Mutations in a nanobody designed against a MerR family transcriptional regulator from Burkholderiales

Target sequence (possibly a single domain of the protein): MRIGELARRTGVSERMLRYYENEGLLNPRRTDSGYREYGSDEVDAAQRIRTLSAAGLKISSIRLLLPCVLGEKPVFHPCVEARALLRGEVEKLDVRLRELSETREVVARLLNAVDTNETLAL

Starting nanobody, numbered sequentially rather than by an antibody scheme: QVQLVESGGGLVQAGGSLRLSCAASGSDFSITFMGWYRQAPGKQREVVATSFDEGITYYADSVKGRFTISRDNDKNTVDLQMNNLKPEDTADYYCRAFAWTKRRGNSAYWGQGTQVTVSS

Predicted structure:
């Protein structure tokens, strides 16, 4: 498939897909006329890159994790370090989740106070 | 290409301390992590500690609380402060970097190693 179809399937813009290629996260084949050609492996890779990026991971970390996540294990791939990075990121996300929940509770209490005052001011 | 140069190994008595240092040099590379491995005589090479860009660190269970890894991203250096050394810490210690270049892609790089000997 071409980049436009890949973008539609993955929800990743064509600009971002080219950025991922430039950063070494995607390696599509070239046709004889020089167009990029993408397969199901590139669909899976782009979707996982999007998920990892949305979680706040840097490009260097995504490069480390992507082969392990796709089941591609080169002979010297550092999967011990990849597991350690993922464990650390889960711990960081747990902290963010707790902080977000606390923030949500504050805003919900403020909303209730405003709604109560508006009712009383009728 | 990325080259790694270690320093700081030597002989120390049990309970003592050493600081290992490693510097990465080369052109057009982006380091994902730097860290330390070790290999004792007759054993397989094992991970000791790893420092990632996100400020996440990893330590093997055998060294937790005794070893501290630190990284300077501006200098591309990683240090390993080793405290309360034990005879079982005796090994060749190797700096490792996992780095990306446009020419080679993702690759692991190793230093030549530095010997640490802990006498009882």

All structures and binding outcomes described here come from prediction, not measurement.

Round 1. The predicted affinity of the nanobody variant S30P/F33S/W100F/N106D decreases relative to the starting design, which remains the incumbent. In the incumbent, F33 of CDR1 rests against target L64, P78 and E81, W100 of CDR3 lies against target E23 and R63, and S30 and N106 only graze that arginine. The variant cannot be placed reliably on the target. Shrinking both aromatics may cost contact surface, but no mutation is isolated.

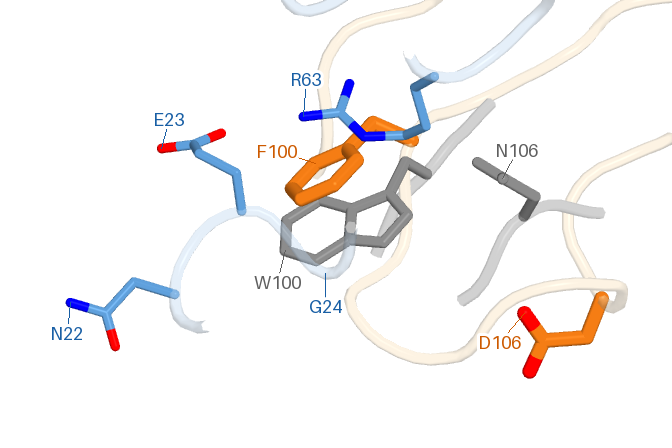
W100F and N106D near target N22, E23, G24 and R63, with old side chains gray, new ones orange and target residues blue. In every panel, a dashed line is a polar contact in that particular model; only those that persist from model to model count as bonds in the text.

Round 2. In the Y58L variant, predicted recognition of the target is about equal to that of the incumbent, which is retained. Leucine covers target A84 as the CDR2 tyrosine does, and binder F98 gains contact with target H77. The small methyl group of A84 apparently needs no aromatic partner.

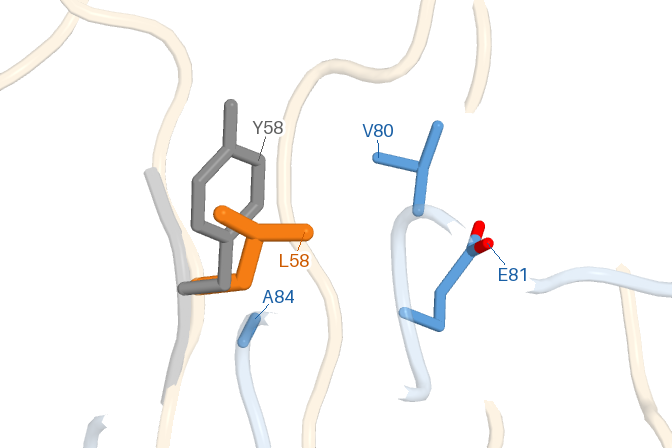
Y58L beside target V80, E81 and A84.

Round 3. Introduced into the binder, R96M gives a predicted affinity that is essentially conserved, and the incumbent stays. The CDR3 arginine forms a salt bridge with target E81, whereas methionine finds no lasting partner. Elsewhere, binder D53 trades its hydrogen bond to target S60 for a salt bridge with K58, and framework V47 meets target V80. Binder E54 loses both its hydrogen bond to target S61 and its unfavorable proximity to E89. These shifts may offset the lost bridge.

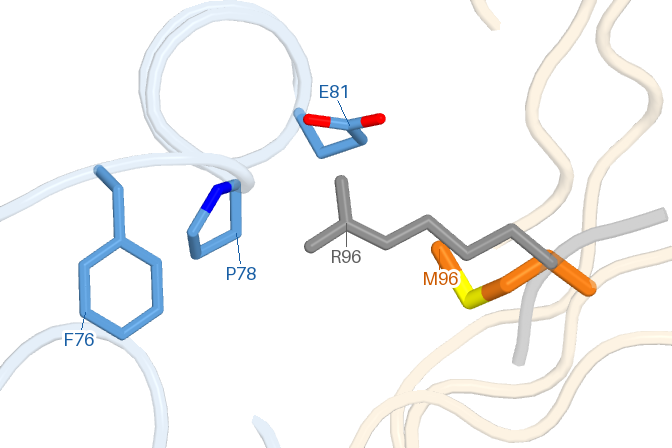
R96M beside target F76, P78 and E81.

Round 4. Carrying S30A, F33V, F52M and Y58I, the binder forms a predicted interaction that is far weaker than that of the incumbent. No dependable binding mode emerges. Like F33, the incumbent's F52 in CDR2 presents a flat ring, here to E81, A84 and L85 of a target helix. Removing both rings plausibly undermines the center of the interface, although the four mutations cannot be separated.

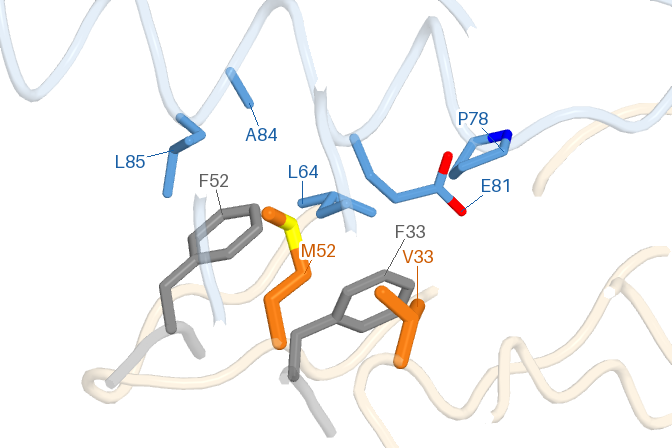
F52M and F33V with target L64, P78, E81, A84 and L85.

Round 5. The S30K/T50A/R96P/N106Y variant is assessed next, and its predicted binding is much weaker than that of the incumbent. Its placement is uncertain. The mutations remove the side chains through which T50 and R96 meet target E81, and put a positive lysine where S30 approaches target R63. Since methionine is tolerated at 96, the missing salt bridge alone seems an insufficient cause; proline may also distort the strand leading into CDR3.

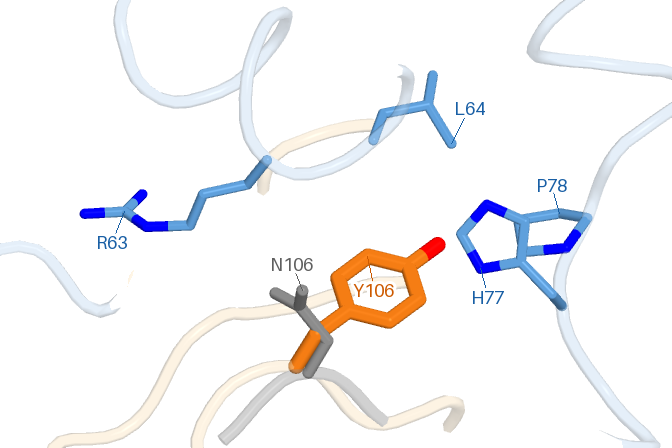
N106Y, with the variant laid onto the earlier design's pose, near target R63, L64, H77 and P78.

Round 6. As a result of F33N, predicted affinity decreases. The variant has no well-defined position on the target, and this time a single mutation is responsible. A small polar amide is presumably a poor substitute for a ring that covers the nonpolar target residues L64 and P78 and extends to E81.

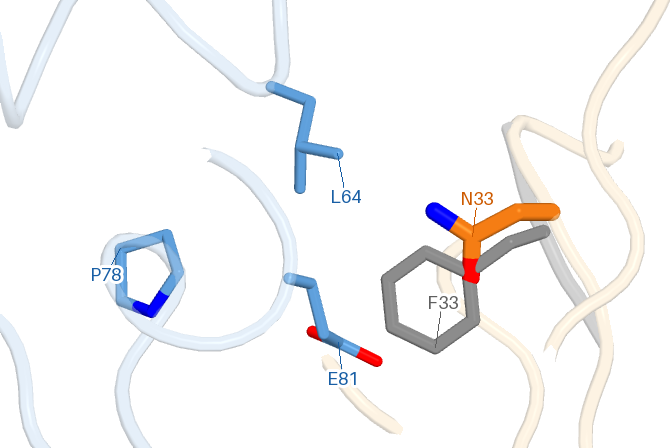
F33N facing target L64, P78 and E81.

Round 7. The predicted affinity of the F33L/Y58H/R96I/F98A variant decreases sharply, and the modelled complex is too uncertain to interpret. In the incumbent, F33 and the CDR3 residue F98 share target L64 and P78. Reducing both probably leaves this hydrophobic patch poorly covered, though the changes at 58 and 96 may contribute.

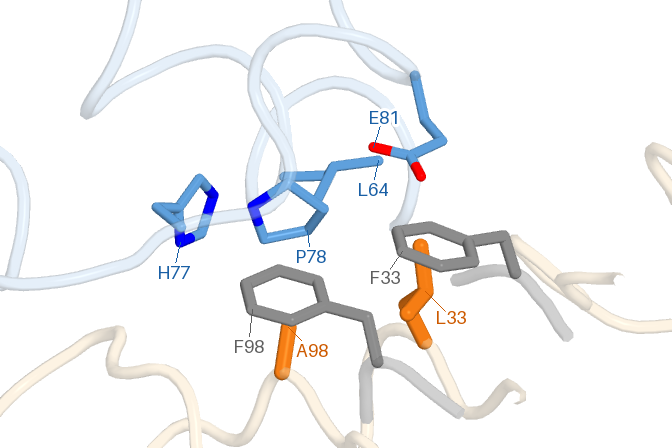
F33L and F98A with target L64, H77, P78 and E81.

Round 8. In the variant with F33L alone, predicted recognition is poorer than in the incumbent, again without a trustworthy pose. Leucine keeps the site nonpolar, so hydrophobicity seems insufficient without the size or flat shape of phenylalanine. The loss is smaller than in round 7, suggesting that the other mutations there add damage.

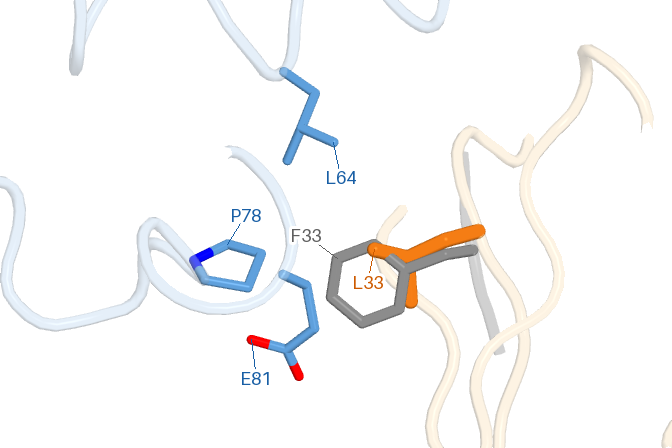
F33L facing target L64, P78 and E81.

Round 9. Introduced together, F33S, T50L, F52M and R96F give a predicted affinity that is severely compromised. All four original side chains contact target E81, and the variant finds no convincing orientation. Polar and charged neighbors of this glutamate become hydrophobic while the rings at 33 and 52 disappear; either change could matter. The starting design is still the incumbent.

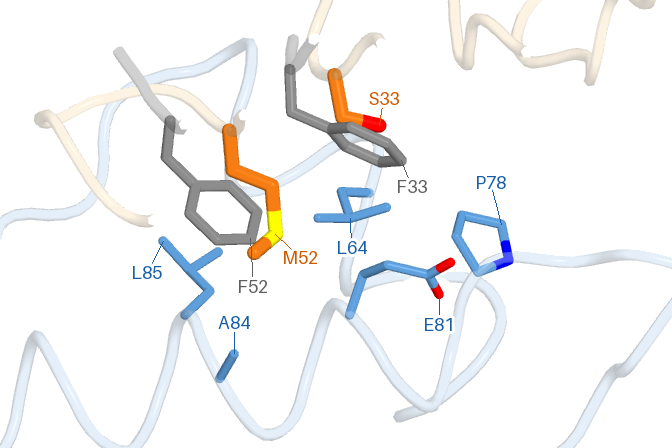
F52M and F33S with target L64, P78, E81, A84 and L85.

Round 10. Carrying T32N, the binder forms a predicted interaction that is stronger than that of the incumbent, and the variant takes its place. The CDR1 threonine simply sits against target S60 and L64. Asparagine keeps those contacts and adds hydrogen bonds to target S60, including its backbone, and S61, a likely source of the gain. Binder E54 also comes against target K58. The salt bridge from binder R96 to target E81 is lost, again suggesting that it is dispensable.

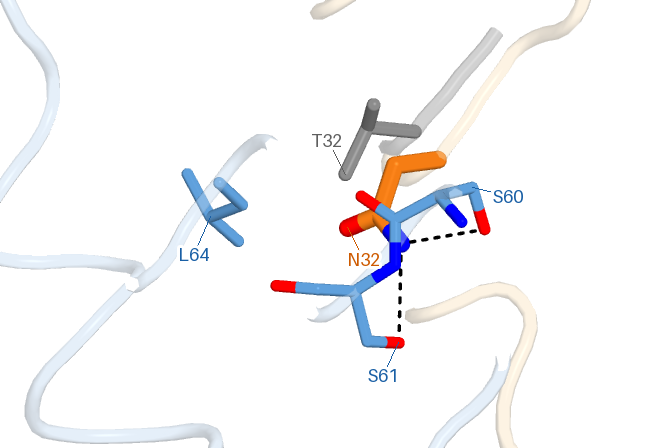
T32N beside target S60, S61 and L64.

Round 11. F33L is assessed on the T32N background, where its predicted binding is weaker than that of the incumbent. Here the contacts can be read: leucine still meets target L64 and P78 but no longer reaches E81. Binder V47 gains contact with that glutamate, and R96 hydrogen-bonds to the backbone of target F76, apparently without compensating. The reach of the ring seems to matter, and F33 is kept.

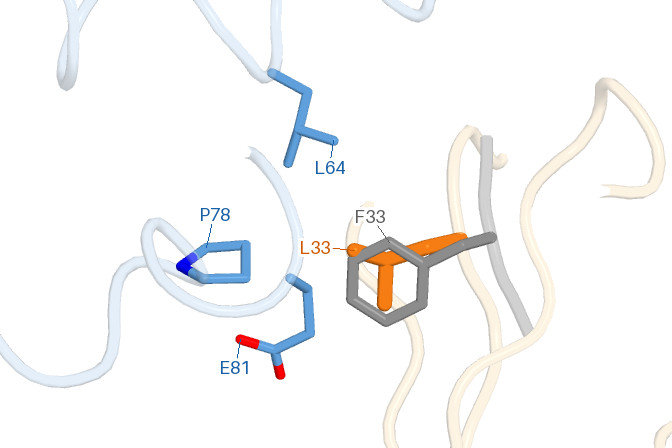
F33L with target L64, P78 and E81.

Round 12. As a result of E54S, predicted affinity increases, and the incumbent now carries T32N and E54S. The CDR2 glutamate lies against target L57, K58, S61 and L85, hydrogen-bonding to S61 and the K58 backbone, but it also brings a negative charge close to target E89. Serine merely brushes K58, L85 and E89. Relief of charge repulsion probably outweighs the contacts given up.

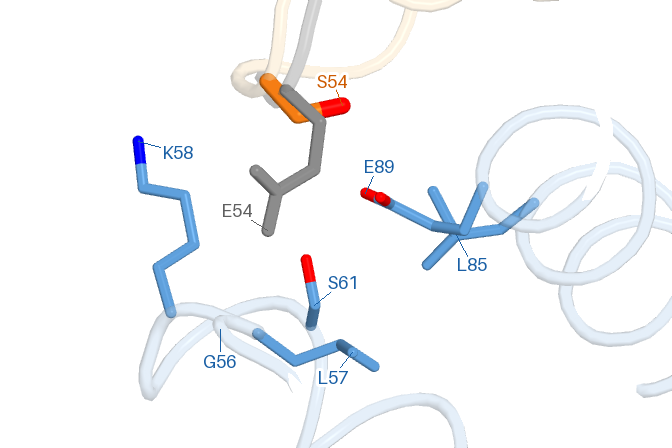
E54S among target G56, L57, K58, S61, L85 and E89.

Round 13. The predicted affinity of the N32T/F98W/T101S/N106D variant increases, making it the incumbent, with E54S retained. The restored T32 loses the hydrogen bond to the target S60 backbone but touches S60 and L64. W98 lies over target loop residues H77 and P78, giving up the contact F98 has with L64. D106 settles against target R63, which asparagine hardly reaches and whose positive charge should suit an acid. Position 101 has no persistent contact either way, and binder R96 regains its salt bridge to target E81. W98 and D106 are plausible contributors, but neither is tested alone.

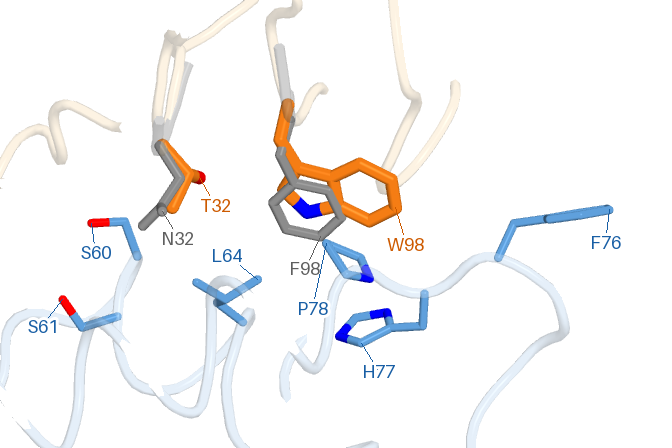
F98W and N32T with target S60, S61, L64, F76, H77 and P78.

Round 14. In the F52Y/D53N/I56L/W100T variant, predicted recognition is far poorer than in the incumbent, and no credible pose results. In the incumbent's CDR2, F52 covers target L64, E81, A84 and L85, D53 hydrogen-bonds to target K58 and S60, and I56 lies along target L85, G88, E89 and K92. Even conservative changes might disturb this fit, while threonine at 100 removes the large ring facing target E23 and R63. The individual effects are unresolved.

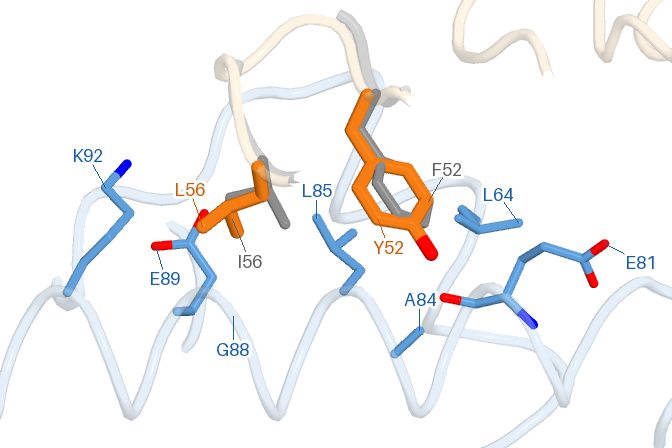
F52Y and I56L, with the variant laid onto the earlier design's pose, near target L64, E81, A84, L85, G88, E89 and K92.

Round 15. Introduced into the binder, S54A gives a predicted affinity that is about unchanged, so serine stays. Both side chains only skim target K58, S61, L85 and E89, with alanine also grazing K92. The hydroxyl appears unnecessary, supporting the inference that round 12 gains by removing glutamate.

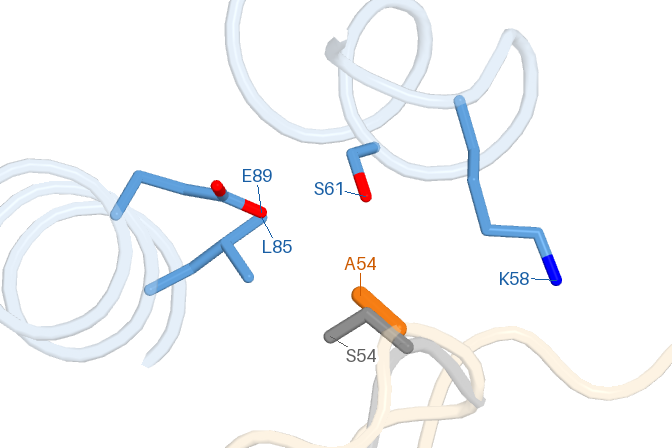
S54A near target K58, S61, L85 and E89.

Round 16. Carrying T32S, S54D, I56G and W100Y, the binder forms a predicted interaction that is much weaker than that of the incumbent. S32 loses target L64, G56 has no stable contact, and Y100 keeps target R63 but loses E23. D54 forms a salt bridge with target K92 yet returns a negative charge to the vicinity of E89. Binder F52 also leaves target L64, and K102 loses its hydrogen bond to target N22. New contacts from binder T50 to target E81 and from R96 to the F76 backbone do not rescue the variant. Lost packing and renewed repulsion probably both contribute.

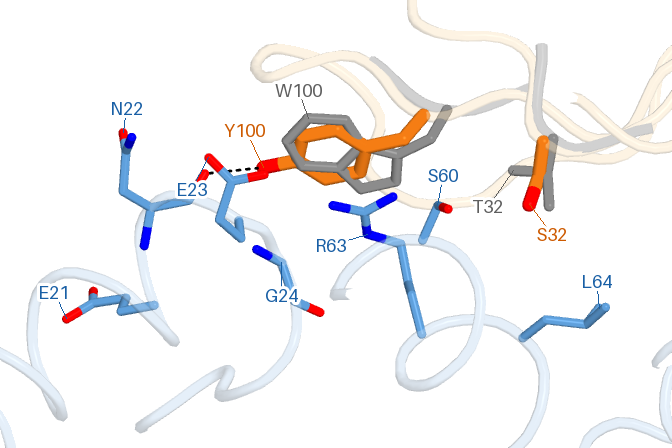
W100Y and T32S with target E21, N22, E23, G24, S60, R63 and L64.

Round 17. The F33Y/D53P/S54T/I56P variant is assessed next, and its predicted binding is far weaker than that of the incumbent. It cannot be positioned with any assurance. The prolines replace the hydrogen-bonding D53 and the helix-facing I56 and may reshape CDR2, while tyrosine adds a hydroxyl near target L64, P78 and E81. No single mutation can be blamed.

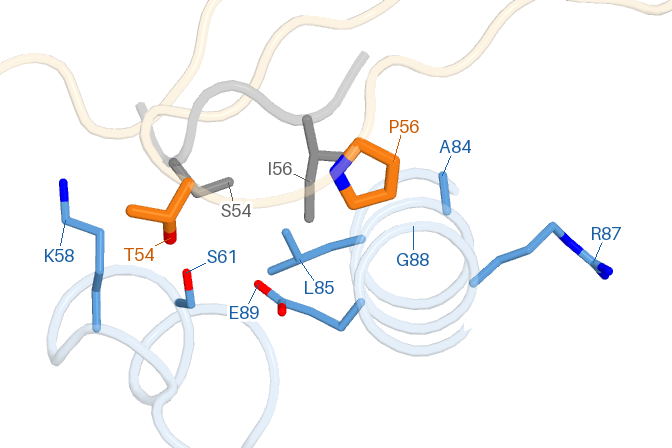
I56P and S54T, with the variant laid onto the earlier design's pose, near target K58, S61, A84, L85, R87, G88 and E89.

The best design is that of round 13, which differs from the start by E54S, F98W, T101S and N106D. Its predicted binding is far stronger than that of the starting design, although confidence in the modelled interface is only moderate.

Final sequence: QVQLVESGGGLVQAGGSLRLSCAASGSDFSITFMGWYRQAPGKQREVVATSFDSGITYYADSVKGRFTISRDNDKNTVDLQMNNLKPEDTADYYCRAWAWSKRRGDSAYWGQGTQVTVSS

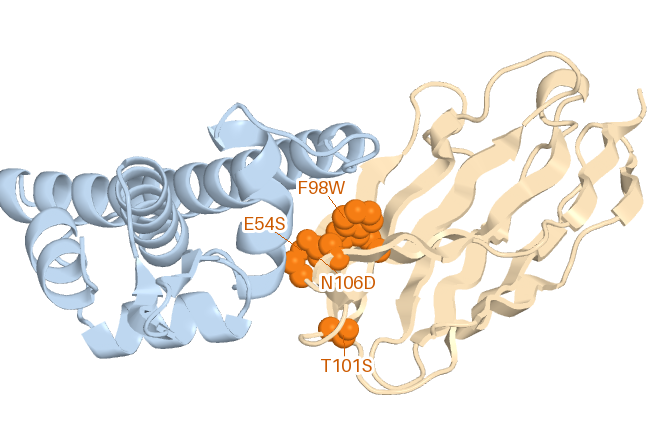
The final complex, with the target pale blue, the binder pale orange and side chains that differ from the start as orange spheres.

Against this target, the predictions favor an aromatic core. The clearest preference is for phenylalanine at binder position 33, spanning target L64, P78 and E81. It is accompanied by F52 against target L64, A84 and L85, W98 over H77 and P78, W100 against E23 and R63, and the aliphatic I56 along the helix from L85 to K92, although these positions are varied only in combination. Around the core, binder Y37 and R96 pair with target E81, D53 with K58 and S60, K102 with N22, and D106 with R63.

The predictions also favor a small, neutral serine or alanine at binder position 54. They accept threonine or asparagine at 32, with asparagine ahead in the one isolated comparison, and tolerate leucine at 58 and methionine at 96. They argue against a smaller or nonaromatic residue at 33, an acid near target E89 and, less certainly, prolines in the contact loops or the loss of several interface rings at once.